Student: The target is LptA, a protein that helps export lipopolysaccharide, here from an unclassified gammaproteobacterium.

Target sequence: MTRFVRALIWGLFAIAFPSTGANAPSPSPLPINIQADSATVSETLGKSEYFGNVVISQGDLKITAEQVTLLSDKKSLTSITALGESGEPARFERSASSARPGIIAEAKTIEYQVPLETLMLLGDALLQQGEDRYQGSRLSYNLQQGLFKVENDGTSADRINLIINPKP

Starting binder: DNDDDKPITMWLSDDGSKLFIELPDNQRMERDGNVYYIYNGDDLIMTGEKEPNQLIAKPVLFGIPMTITIRSPKAQQQ

Co-folded model of the target and the binder:
Amino acid sequence: MTRFVRALIWGLFAIAFPSTGANAPSPSPLPINIQADSATVSETLGKSEYFGNVVISQGDLKITAEQVTLLSDKKSLTSITALGESGEPARFERSASSARPGIIAEAKTIEYQVPLETLMLLGDALLQQGEDRYQGSRLSYNLQQGLFKVENDGTSADRINLIINPKP
Amino acid sequence: DNDDDKPITMWLSDDGSKLFIELPDNQRMERDGNVYYIYNGDDLIMTGEKEPNQLIAKPVLFGIPMTITIRSPKAQQQ
Repeated sequence: MTRFVRALIWGLFAIAFPSTGANAPSPSPLPINIQADSATVSETLGKSEYFGNVVISQGDLKITAEQVTLLSDKKSLTSITALGESGEPARFERSASSARPGIIAEAKTIEYQVPLETLMLLGDALLQQGEDRYQGSRLSYNLQQGLFKVENDGTSADRINLIINPKP
Repeated sequence: DNDDDKPITMWLSDDGSKLFIELPDNQRMERDGNVYYIYNGDDLIMTGEKEPNQLIAKPVLFGIPMTITIRSPKAQQQ
């Protein structure tokens, strides 16, 4: 006795998806969380200001200041400007990862240019990258490339101080 | 230019019991309980949810998901 249960023969149309060579959509930008005592928001200018014990986070980035200004071009954030107060500077942090040391930056004013990933630290500037520490009246640092520039304004008696801990 | 660019301003009383919002003349607000909706014409541009000591505001048109928490000044000292 032969067992004939069923033979389903169907032609499968092999559908080649046209996804080869296509780029995946860009991921949505990481959300921005802001805490403040008060806020002013202008949709038409793409500008918002935050006052009083401001804390901003986005992914592994954190900014604290007395006052922060955000600028946007309707599609993306373009800059963040943070102002400290007397005795409590503006502060920028990026958490350490396996690929990069953490960054801590402080100044009277911090400007972060988002598309360029560039920090400008203005007034009593301090930048710490891992064990390395940089001070000056004005510092510029690129988060992607790790470049920095230490400047005096040419009229200040402030000294540029470098504290570099070379690896053993 | 300047009249069209007036911002929305938001803050809380010291104890967080009162919410203050200033709107430009070309914007309006609708309220449903503790939820606030701000419009420019027919376009929703911000939502807010009032809690006892904070406002959680979400602007719509900045191109990035944003959550803004406005706290009462006294709540931050704890």

Where is the site?

Tutor: It centers on target residues I32 to S42, whose backbone pairs with binder strands around I8 to M10 and P65 to R71. All structures and binding outcomes here come from computation, not measurement.

Student: Each round mutates the template, the best design so far. What about G63→I, at a loop glycine grazing target P29, K74 and K75?

Tutor: It is predicted to bind far more weakly, and no reliable pose emerges. The loop may need a backbone shape that suits glycine.

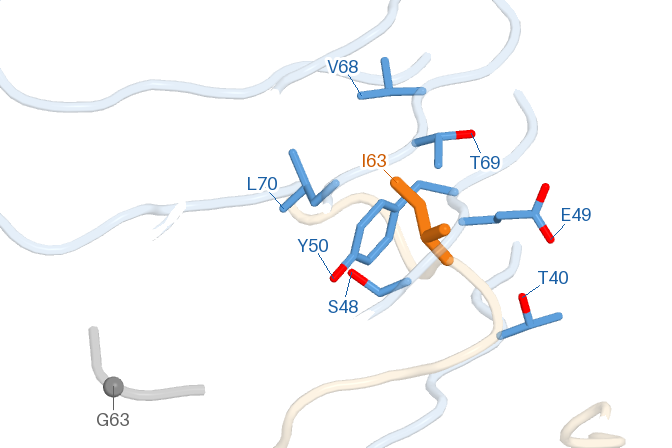
G63→I overlaid on the earlier pose near target S48, Y50 and L70, with the old residue gray, the new orange and the target blue. Throughout, dashed lines are the polar contacts of just the one model drawn; the text counts only contacts that most of the models share.

Student: Next is M10→S + R71→W. M10 pairs with target A39. R71 packs on target Q35 and hydrogen-bonds to the backbones of A36 and N53.

Tutor: The calculation disfavors the pair. Backbone pairing survives at both positions, and W71 hydrogen-bonds to target Q35, but the N53 bond goes. Either mutation could be responsible.

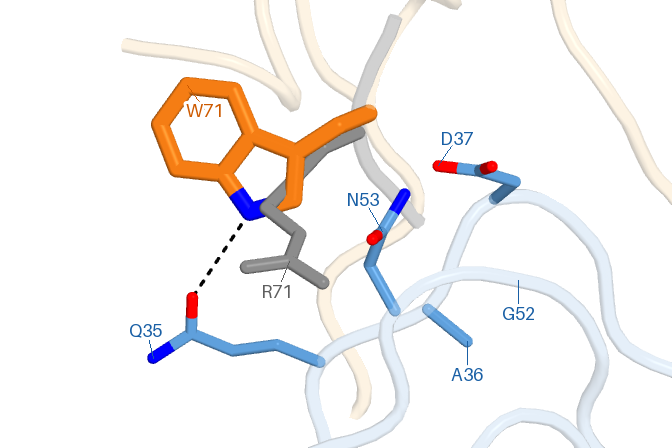
R71→W beside target Q35, A36 and N53.

Student: What about G63→S, a smaller replacement for that lightly touching glycine?

Tutor: This is expected to be a far weaker binder, again without a dependable pose. Since small serine fares like isoleucine, backbone geometry seems likelier than bulk to explain it.

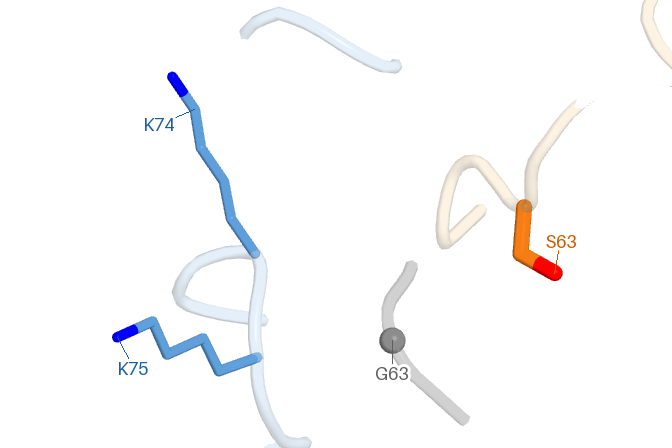
G63→S overlaid on the earlier pose near target K74 and K75.

Student: And Q76→V? The glutamine hydrogen-bonds to target D37 and rests on N53.

Tutor: Predicted binding hardly changes. Valine makes no lasting target contact, so those polar interactions look dispensable.

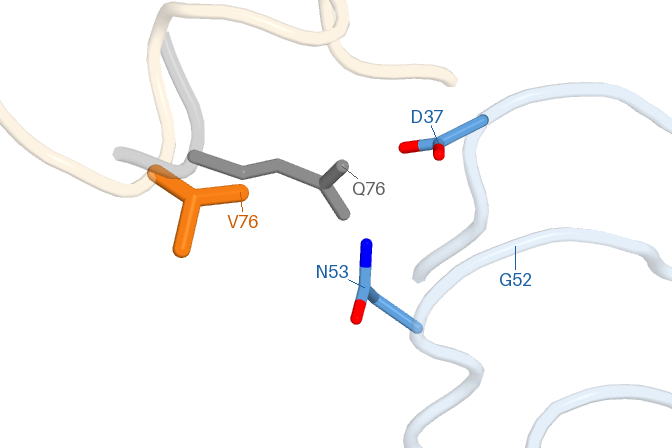
Q76→V near target D37 and N53.

Student: T67 pairs with the backbone of target I32 and I34. What does T67→W do?

Tutor: The calculation has no real preference. Tryptophan keeps the pairing and packs on target P31, while binder F62 loses target K47 and binder Q76 its bond to target D37.

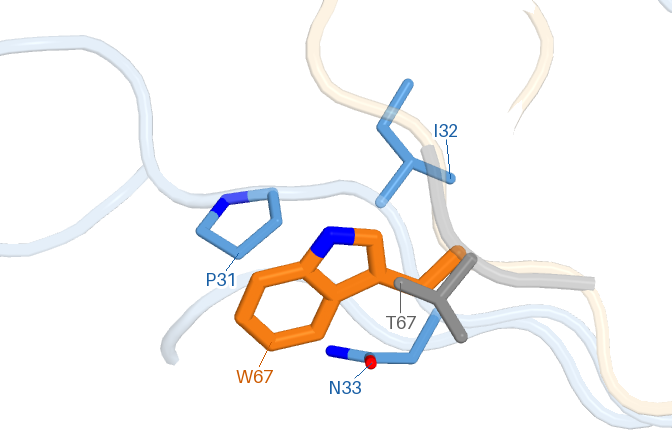
T67→W beside target P31, I32 and N33.

Student: How about P7→S + F62→D? P7 lies against target T40, V41 and S42, and F62 against target V41, G46, K47 and S72.

Tutor: The pair is expected to bind about as well as the template. S7 only brushes the same residues, and D62 just grazes target K75. The contacts don't explain why losing so much packing is tolerated.

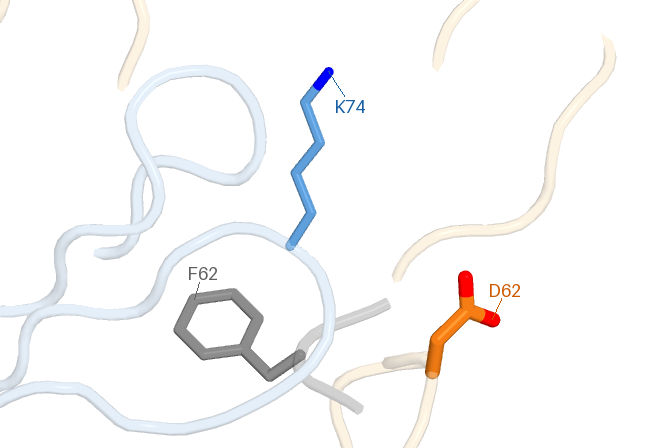
F62→D near target K74, with the old binder overlaid on the new pose.

Student: And R71→I, replacing the arginine that contacts target Q35, A36 and N53?

Tutor: Binding is predicted to stay level. Isoleucine keeps the Q35 packing and A36 pairing, so the lost N53 bond seems unnecessary.

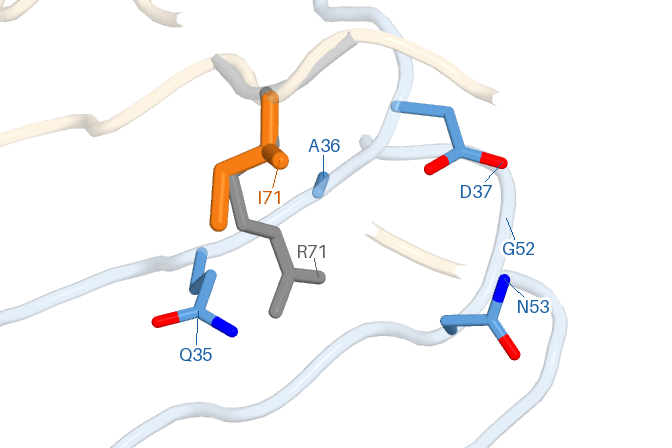
R71→I beside target Q35, A36 and N53.

Student: Next, I64→V + I70→T. I64 nestles among target P29, I32, S76 and L77, while I70 covers target S38 and A39.

Tutor: Together they are predicted to diminish binding sharply, leaving no trustworthy pose. Both shrink a hydrophobic side chain, and threonine adds polarity, so poorer packing is plausible. Their effects can't be separated.

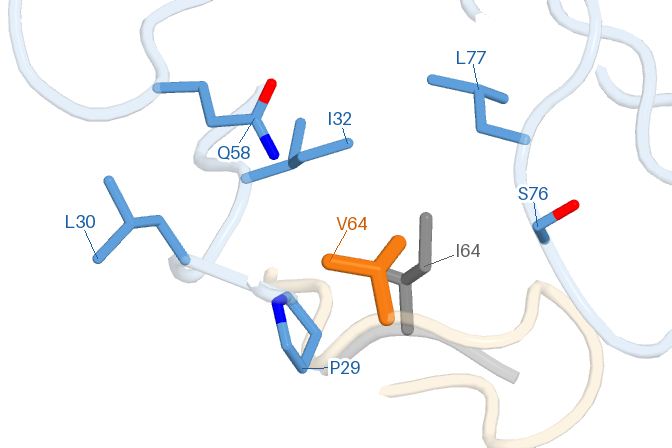
I64→V among target P29, I32, S76 and L77.

Student: What about D5→S + I8→E? D5 hydrogen-bonds to target T44, and I8 pairs with target V41.

Tutor: The calculation strongly disfavors this. The pose shifts and S5 loses steady contact, though E8 keeps the backbone pairing. A charge may suit that strand position poorly, but the lost T44 bond could also matter.

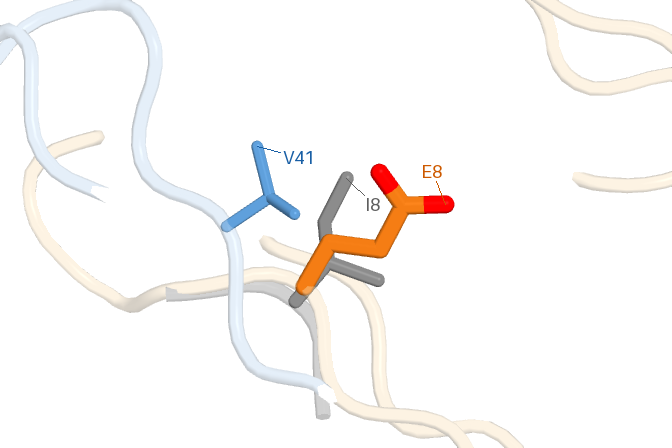
I8→E beside target V41.

Student: Then W11→R + R31→Q? W11 packs on target S38, while R31 has no steady target contact.

Tutor: This is expected to be a stronger binder, and it becomes the template. R11 still packs on target S38, Q31 stays uninvolved, and binder F62 loses target K47. Arginine might suit the nearby acidic target D37, but no salt bridge appears, and neither mutation can take sole credit.

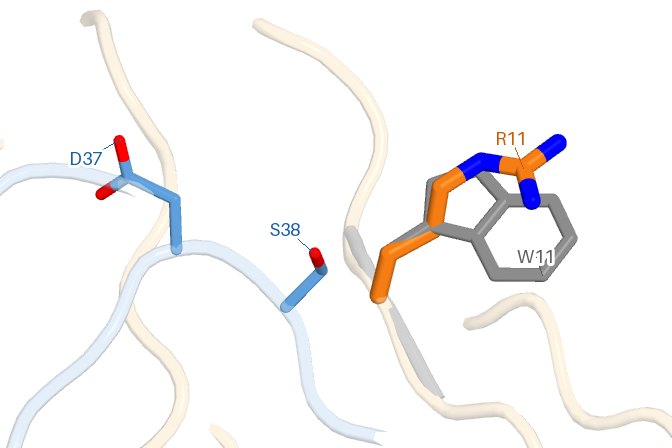
W11→R near target D37 and S38, with the old binder overlaid on the new pose.

Student: What of D32→V + E49→M, where neither residue steadily touches the target?

Tutor: Predicted binding is much the same. The replacements also stay out of contact, so these charges seem to contribute little.

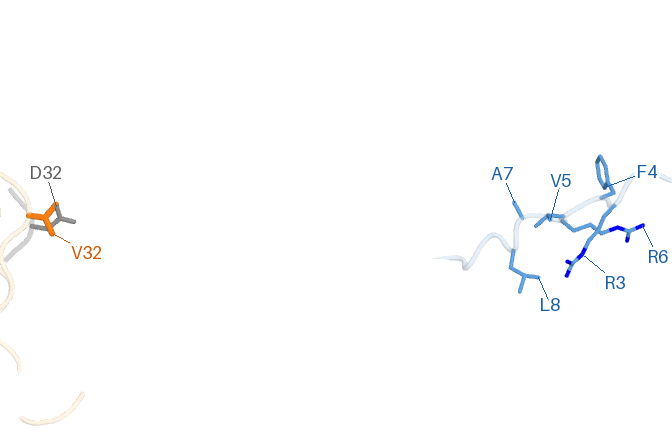
D32→V with target residues R3 to L8.

Student: And K50→L, at another strand residue without steady target contact?

Tutor: It is predicted to bind much more weakly. L50 remains off the interface, but the pose shifts. Binder N40 loses a hydrogen bond to target E43, while binder L61, F62 and M66 gain packing. The contacts offer no clear explanation, though lysine may support the binder's fold.

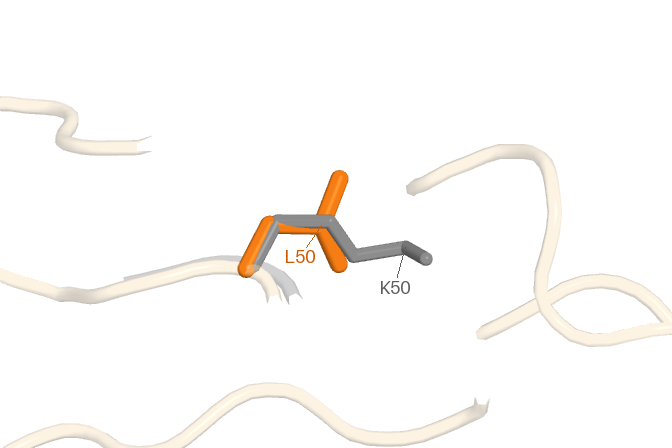
K50→L, with the old binder overlaid on the new pose and no target residue close enough to draw.

Student: How about N53→D, at a binder loop residue clear of the target?

Tutor: The calculation is about indifferent. Aspartate makes no contact either, so its charge probably matters little.

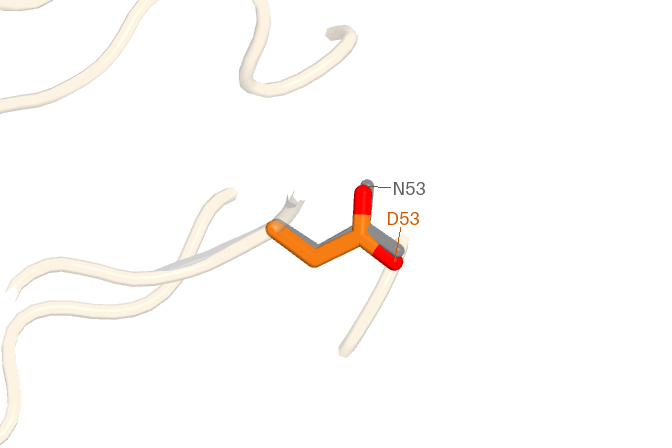
N53→D, with no target residue close enough to draw.

Student: And E30→D? The glutamate has no stable target contact.

Tutor: No real change in binding is expected. Aspartate keeps the charge and likewise stays unengaged.

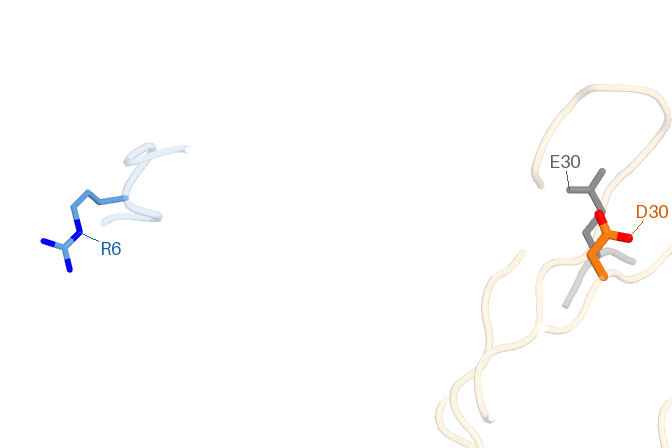
E30→D near target R6.

Student: What does T67→S do to the residue pairing with target I32 and I34?

Tutor: Predicted binding holds steady, and the pairing persists. With tryptophan also tolerated, this position seems to work through its backbone.

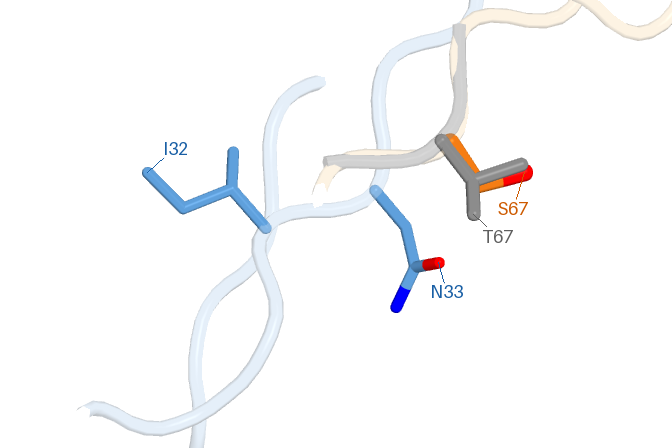
T67→S beside target I32 and N33.

Student: And P59→L, at a strand proline with no steady target contact?

Tutor: It is predicted to boost binding, and joins the template. L59 only grazes target V41, but binder L61 now packs there, and binder F62 gains target K47 and L77. Binder P7, N40 and M46 lose contacts with target S42, E43 and V41, respectively. Removing proline may regularize the strand and seat the following residues better.

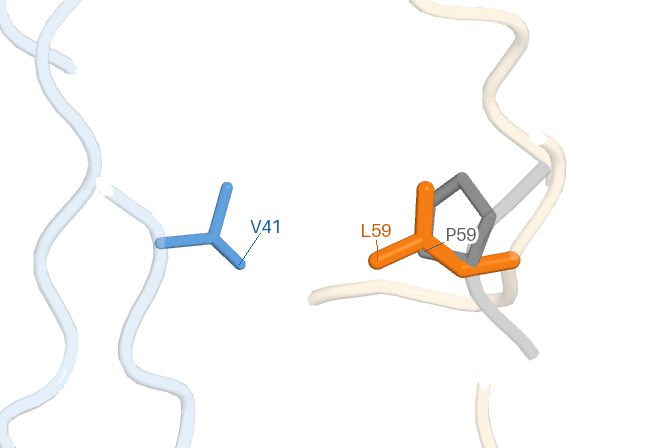
P59→L near target V41, with the old binder overlaid on the new pose.

Student: What about L44→R, where the leucine makes no lasting target contact?

Tutor: It is expected to bind about equally, so the template stays. R44 makes no steady contact either. Binder R71 gains a salt bridge to target D37 and contacts with A36 and G52, perhaps offset by lost hydrogen bonds from R71 to target Q35 and from binder Q76 to target N53.

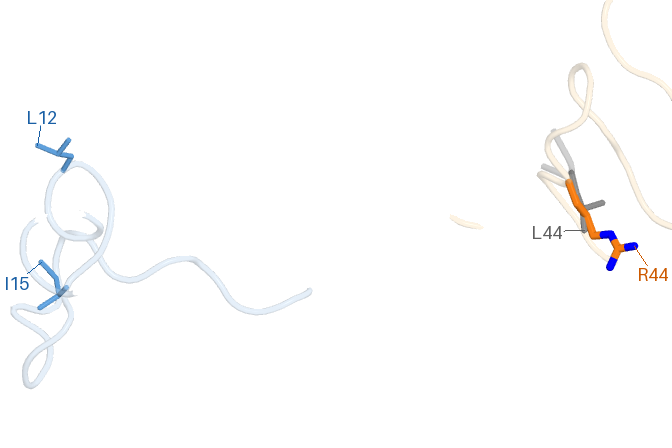
L44→R near target L12 and I15.

Student: Which design comes out best?

Tutor: The one carrying W11→R + R31→Q + P59→L. It has a confidently modelled interface and is predicted to bind far more tightly than the start.

Its sequence: DNDDDKPITMRLSDDGSKLFIELPDNQRMEQDGNVYYIYNGDDLIMTGEKEPNQLIAKLVLFGIPMTITIRSPKAQQQ

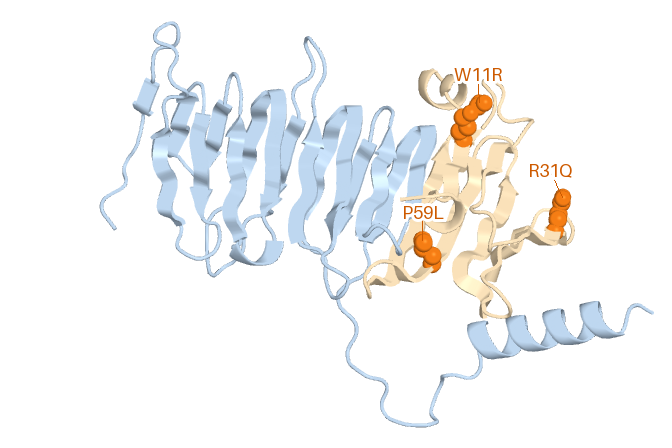
The final complex, with the target pale blue, the binder pale orange and the changed side chains as orange spheres.

Student: So what does this target want from a binder?

Tutor: The predictions favor backbone pairing on both flanks: binder positions 8 and 10 with target V41 and A39, and positions 65, 67, 69 and 71 with target I32, I34 and A36. Hydrophobic binder residues L61, I64, M66, I68 and I70 cover the surface around target I32, A39, V41, Y50 and L77.

In the binder, they favor glycine at 63, lysine at 50, leucine over proline at 59, and R11 together with Q31. Positions 67 and 76 tolerate different side chains, 71 accepts isoleucine, and even P7→S + F62→D makes little difference. The calculation argues against replacing G63, against K50→L, and against the pairs I64→V + I70→T, D5→S + I8→E and, less strongly, M10→S + R71→W.